User: My target is an aminoacyl-tRNA synthetase class I anticodon-binding domain-containing protein from Actinomycetota: MVLLGEAPEMLAFLFTAGDAVVIEEDARATLKEGAADVLDAAIGALEPLEDFSAEPIQAALREAIVDGLGVKPRLAFGPLRVAVSGRRISPPLFESMEILGRESSLGRLRALRASL

The starting binder is this nanobody: EVQLVESGGGTVQPGGSLRLSCEVSGTNFRILIMGWDRQAPGKQRELVATILLGSFKEYADSVKGRFAISRDKDKNTVYLEMNNLKPEDTAVYYCDVFWRNDRTGLRVSSWGQGTQVTVSS

How does it sit on the target?

Expert: All structures and binding effects here are computed predictions, not measurements. Numbering runs sequentially along each chain and follows no antibody scheme.

The binder's Leu32 and Ile33 in CDR1, Leu52, Leu53 and Phe56 in CDR2, and Phe98 in CDR3 cover a largely helical, hydrophobic patch that includes target Leu11, Leu14, Phe15, Pro91 and Ile99. At its edge, binder Arg30 forms a salt bridge with target Glu98, and binder Arg107 hydrogen-bonds to the backbone of target Ile99.

User: Binder Leu53 touches target Glu95, Glu98 and Ile99, Phe56 covers target Met10, Leu11, Pro91 and Pro92, Gly54 has no regular partner, and Arg107 makes that backbone bond. Does L53P/G54K/F56L/R107Q reduce affinity?

Expert: Yes, predicted affinity falls sharply, and no reliable binding mode emerges. Proline may distort CDR2 while the shorter residues at 56 and 107 give up contacts, but these effects can't be separated.

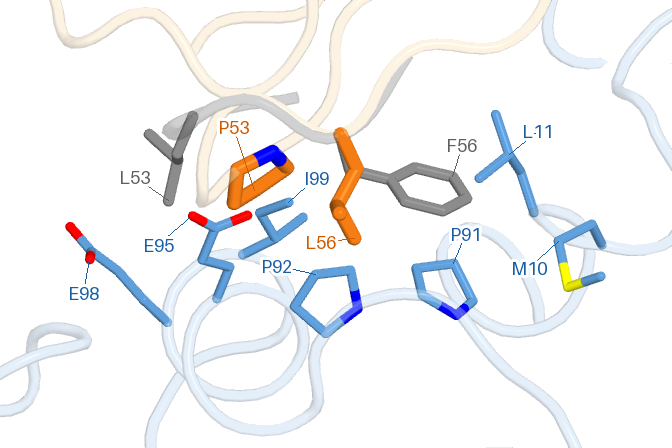
F56L and L53P laid onto the earlier pose near target Leu11, Pro91 and Ile99, with old side chains gray, new ones orange and target residues blue. Here and below, any dashes link polar atoms that lie close in one sampled model; only those that persist from model to model count as bonds in the text.

User: In CDR3, Leu106 makes no lasting contact and Ser109 grazes target Leu3. Would L106R/S109R raise or lower binding?

Expert: It is predicted to raise it, and this variant becomes the running best. Arg109 lies against target Phe15, while Arg106 finds no partner. Binder Ile33 also gains target Leu14, though binder Leu52 loses target Leu11. Arginine suits an aromatic neighbour, which may explain the gain, but neither substitution is tested alone.

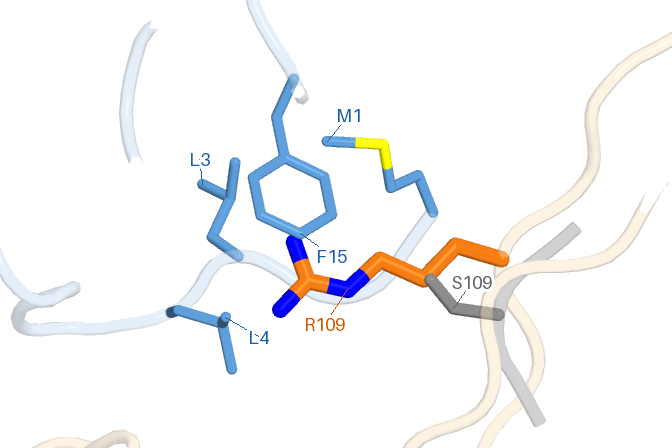
S109R beside target Leu3, Leu4 and Phe15.

User: Binder Ile33 now touches target Leu14, Phe15 and Ile99, while Asp96 in CDR3 has no stable contact. How would you characterise I33F/D96W?

Expert: Predicted binding is badly impaired, with no dependable placement on the target. Both side chains grow considerably, so crowding is a plausible cause.

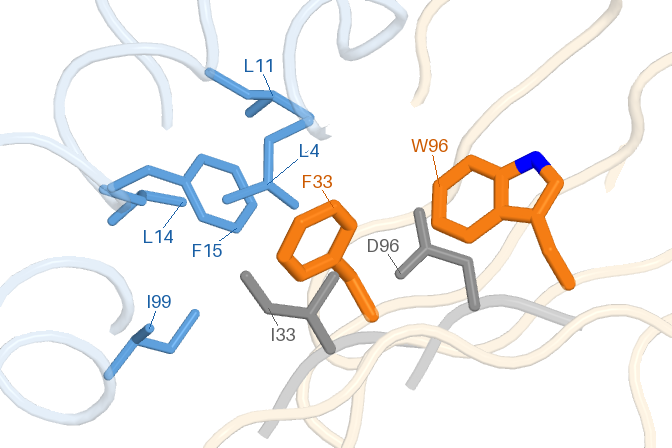
I33F and D96W with target Leu4, Leu14, Phe15 and Ile99.

User: Binder Gly54 bonds through its backbone to target Glu95, and binder Glu58 rests against target Pro8 and Leu11. Asp96 and Arg107 are as before. Would you expect G54L/E58D/D96L/R107D to help?

Expert: No, it is expected to hinder engagement severely, leaving the complex uncertain. Among several possible causes, Asp107 cannot donate arginine's hydrogen bond and would bring negative charge near target Glu98.

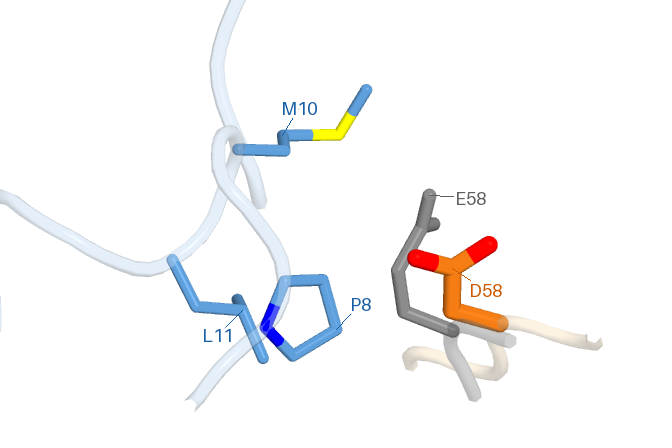
E58D near target Pro8, Met10 and Leu11.

User: In CDR2, Ser55 has no firm contact and Phe56 meets target Met10, Pro91 and Pro92. Does S55G/F56Y help or hurt?

Expert: It helps in the prediction, and both substitutions carry forward. Tyr56 keeps the two prolines, good partners for an aromatic ring, and Gly55 brushes target Glu95. Binder Arg107 adds a bond to the backbone of target Glu98, while binder Leu53 loses target Ile99. Glycine may let the loop settle differently, though its share is unknown.

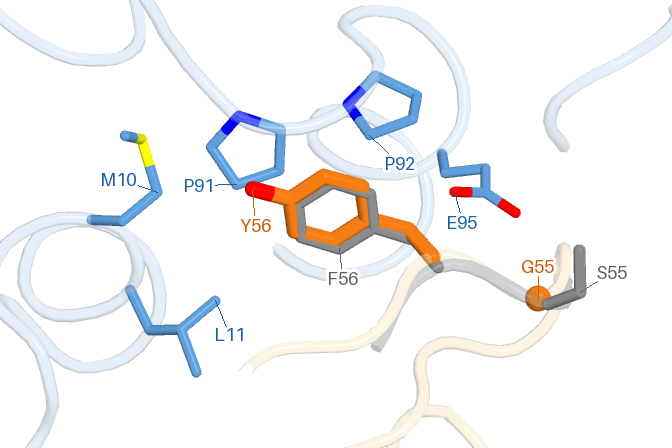
F56Y and S55G with target Met10, Pro91, Pro92 and Glu95.

User: So binder Arg107 bonds to the backbones of target Glu98 and Ile99. Is R107V an improvement?

Expert: No, it is a large predicted regression, with no convincing docked arrangement. Valine's short, branched side chain cannot donate a hydrogen bond, which probably makes it a poor match for these backbone carbonyls.

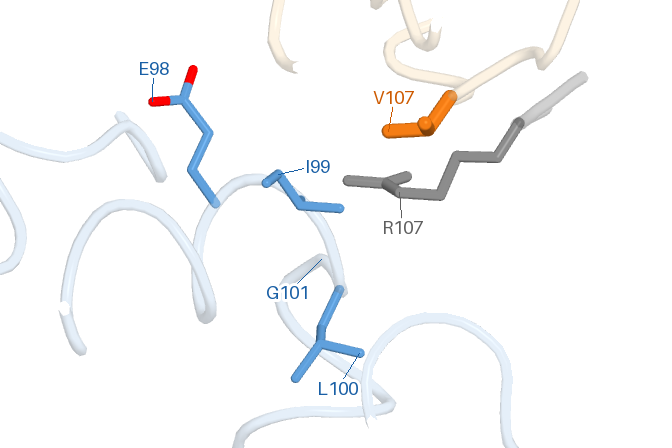
R107V beside target Glu98, Ile99, Leu100 and Gly101.

User: Binder Ile33 touches target Phe15 and Ile99, Arg109 shares that phenylalanine, and Gly54 and Arg107 keep their hydrogen bonds. Does I33V/G54H/R107I/R109I reduce affinity?

Expert: Yes, computed affinity drops steeply, and the new contacts can't be assigned. Isoleucine at 107 may repeat valine's problem, although the other substitutions could contribute.

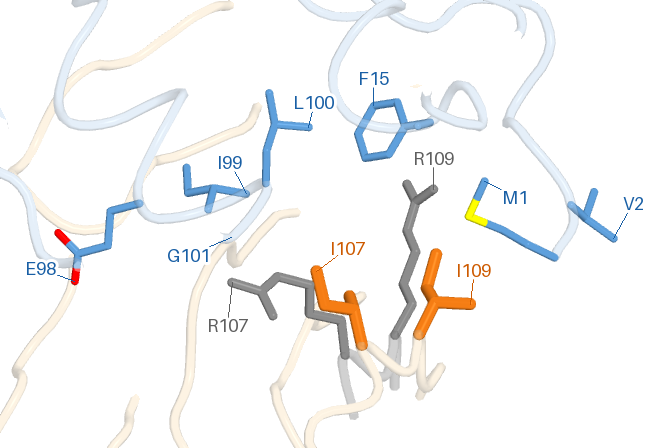
R107I and R109I with target Phe15, Glu98 and Ile99.

User: Alongside binder Ile33 on target Phe15 and Ile99, binder Leu52 contacts target Leu14 and Ile99. Would I33N/L52I raise or lower binding?

Expert: It is expected to lower it greatly, and the binder finds no clear position. Asparagine would put a polar amide into a greasy patch, while isoleucine branches closer to the backbone than leucine. Either might spoil the fit.

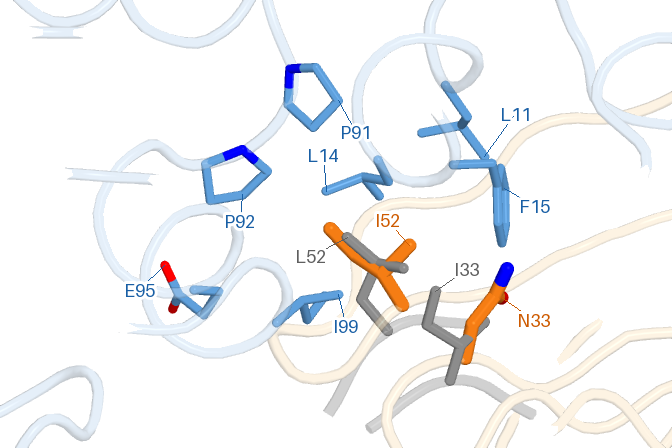
L52I and I33N among target Leu14, Phe15, Pro91 and Ile99.

User: Binder Arg107 still holds the target backbone at Glu98 and Ile99. What is the outcome of R107N?

Expert: Predicted binding improves, giving a new running best. Asn107 only skims target Ile99, but binder Arg100 now bonds to that residue's backbone, and binder Leu53 regains contact with it. Another CDR3 donor can apparently take over, and asparagine may suit this polar edge better than valine does.

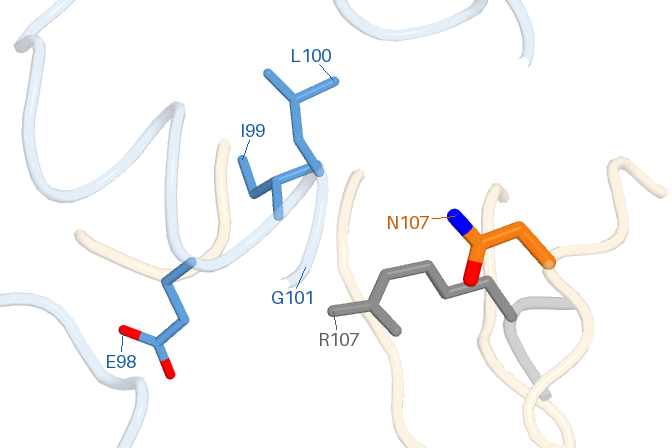
R107N near target Glu98, Ile99 and Leu100.

User: Glu58 in CDR2 leans on target Leu11. Does E58V represent an improvement?

Expert: Yes, a predicted improvement, and it is kept. Val58 touches target Ala7 and Met10 as well as Leu11. This stretch of helix is nonpolar, so a compact hydrophobic side chain probably fits better than a carboxylate that prefers water.

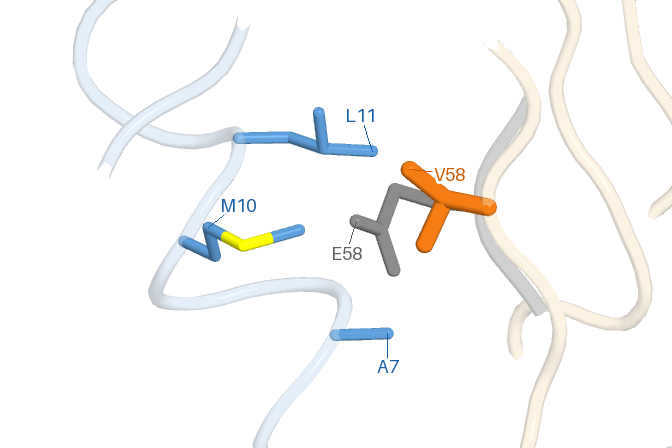
E58V with target Ala7, Met10 and Leu11.

User: Binder Arg109 lies against target Phe15. Would you expect R109W to help?

Expert: No, modelled binding is much weaker. Trp109 keeps target Phe15 and adds Leu4, but binder Ile33 and Leu52 both lose target Leu14, and binder Val58 trades target Ala7 for Pro8. The bulky ring may gain its extra contact by shifting the binder on the central patch.

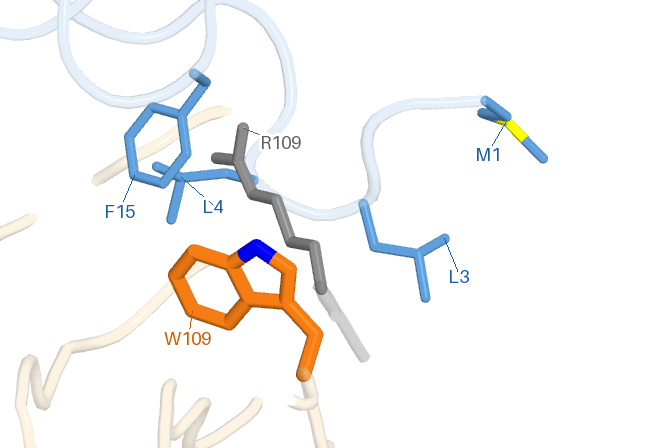
R109W beside target Leu3, Leu4 and Phe15.

User: Binder Leu32 touches target Ile99, and binder Arg100 now bonds to the backbones of target Glu98 and Ile99. Does L32I/R100I help or hurt?

Expert: It hurts badly in the prediction, which offers no trustworthy complex. Losing Arg100 may be costly when 107 also lacks arginine, though reshaping residue 32 could matter too.

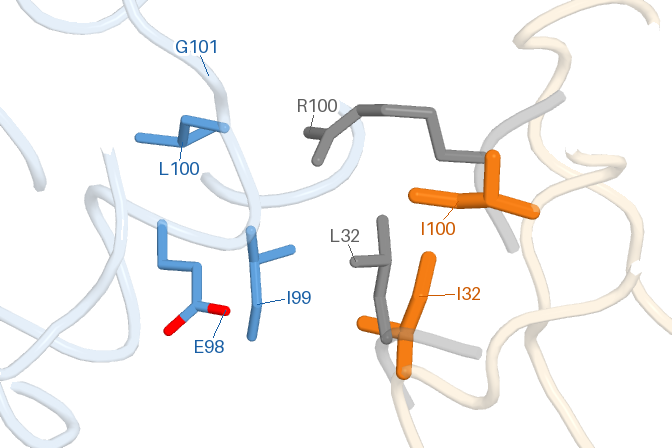
R100I and L32I near target Glu98, Ile99 and Gly101.

User: The backbone of binder Gly54 bonds to target Glu95, and binder Asn107 now bonds to the backbone of target Ile99. Does G54Y/N107W reduce affinity?

Expert: Yes, predicted affinity decreases greatly. Tyr54 keeps the backbone bond, touches target Ala54, Glu95 and Glu98, and hydrogen-bonds to the last. Trp107 rests on target Ile99 and Leu100 without asparagine's bond, and binder Trp111 loses target Met1. Those losses may matter, but the contacts don't readily explain so large a drop.

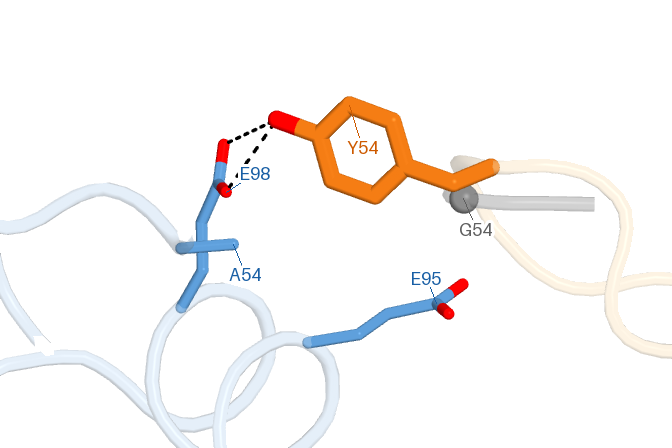
G54Y with target Ala54, Glu95 and Glu98.

User: Binder Ile33, Leu52 and Phe98 together cover target Leu14, Phe15, Pro91, Glu95 and Ile99, with binder Arg109 also on Phe15. Would I33E/L52H/F98L/R109V raise or lower binding?

Expert: The prediction is far lower binding, with no settled orientation. Burying glutamate and histidine against the hydrophobic centre is probably costly, and the other two substitutions shrink the side chains around target Phe15.

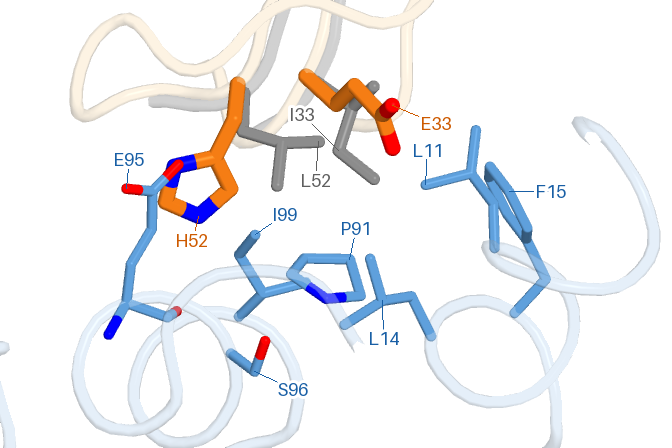
L52H and I33E laid onto the earlier pose, with target Leu14, Phe15, Pro91 and Ile99.

User: Binder Arg30 now only grazes target Glu98, Gly54 bonds to target Glu95, and Arg100 and Asn107 hold the target backbone around Ile99. How would you characterise R30Q/G54R/R100L/N107R?

Expert: Modelled binding improves, and all four substitutions enter the running best. Arg54 keeps the backbone bond, lies along target Glu95 and forms a salt bridge with target Glu98. Arg107 bonds to the backbone of target Ile99, while Gln30 and Leu100 have no consistent partners. Positive charge plausibly suits the two glutamates, and Arg107 may make Arg100 dispensable, but no single substitution can be credited.

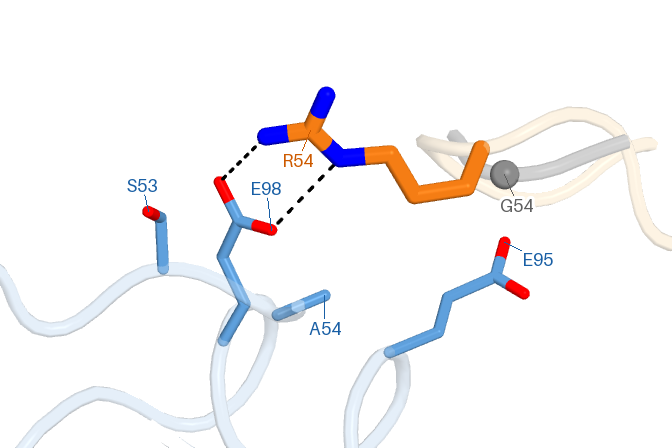
G54R beside target Ala54, Glu95 and Glu98.

User: Binder Phe98 and Arg109 both contact target Phe15. Would you expect F98L/R109S to help?

Expert: No, it is expected to hinder engagement. Leu98 still meets target Phe15, but Ser109 hardly reaches it. The smaller side chains probably cover that ring less fully.

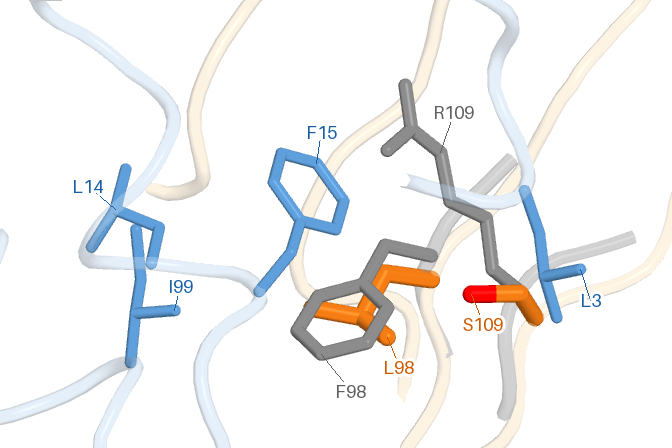
F98L and R109S with target Leu3, Phe15 and Ile99.

User: Binder Arg54 engages target Glu95 and Glu98, Arg107 holds the target backbone, and Phe98 and Arg109 share target Phe15. Does R54N/F98I/R107K/R109Y help or hurt?

Expert: It hurts predicted binding severely, and the geometry is too uncertain to read. Asparagine would forfeit the salt bridge while the other substitutions reshape CDR3's contacts, so the damage may be cumulative.

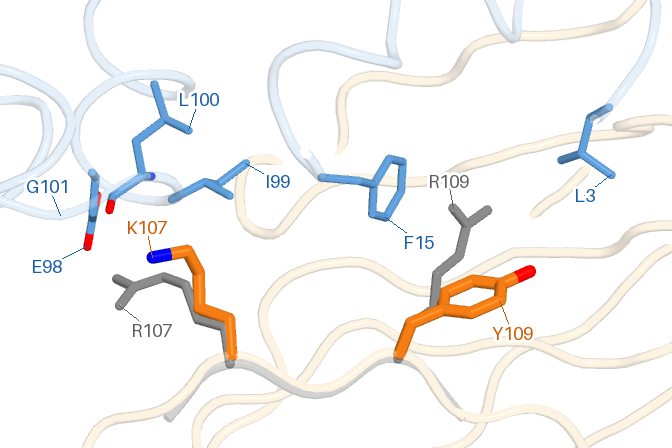
R107K and R109Y laid onto the earlier pose, near target Phe15, Glu98 and Ile99.

User: Which design is best overall?

Expert: The one carrying R30Q/G54R/S55G/F56Y/E58V/R100L/L106R/S109R, with residue 107 back to arginine. It has a confidently modelled interface and is predicted to bind far better than the start: EVQLVESGGGTVQPGGSLRLSCEVSGTNFQILIMGWDRQAPGKQRELVATILLRGYKVYADSVKGRFAISRDKDKNTVYLEMNNLKPEDTAVYYCDVFWLNDRTGRRVRSWGQGTQVTVSS

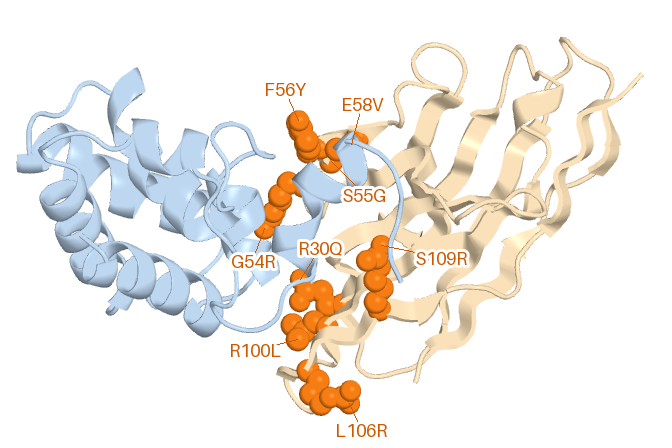
The whole final complex, with the target pale blue, the binder pale orange and side chains that differ from the start as orange spheres.

User: What does this target want from a binder?

Expert: The predictions favor a closely fitted hydrophobic centre, with binder Leu32, Ile33, Leu52, Leu53 and Phe98 over target Leu14, Phe15 and Ile99. Beside it, they favor an aromatic residue at 56 against target Pro91 and Pro92, and a small nonpolar one at 58 against target Ala7, Met10 and Leu11.

Around the rim, they favor arginine at 54 by the target's glutamates, arginine at 109 on target Phe15, and a hydrogen-bond donor at 107 or 100 for the backbone of target Ile99.

The clearest things to avoid are valine at 107 and tryptophan at 109, each predicted to be very damaging alone. Polar or oversized residues in the centre also look unfavorable, though that evidence comes from variants with several substitutions.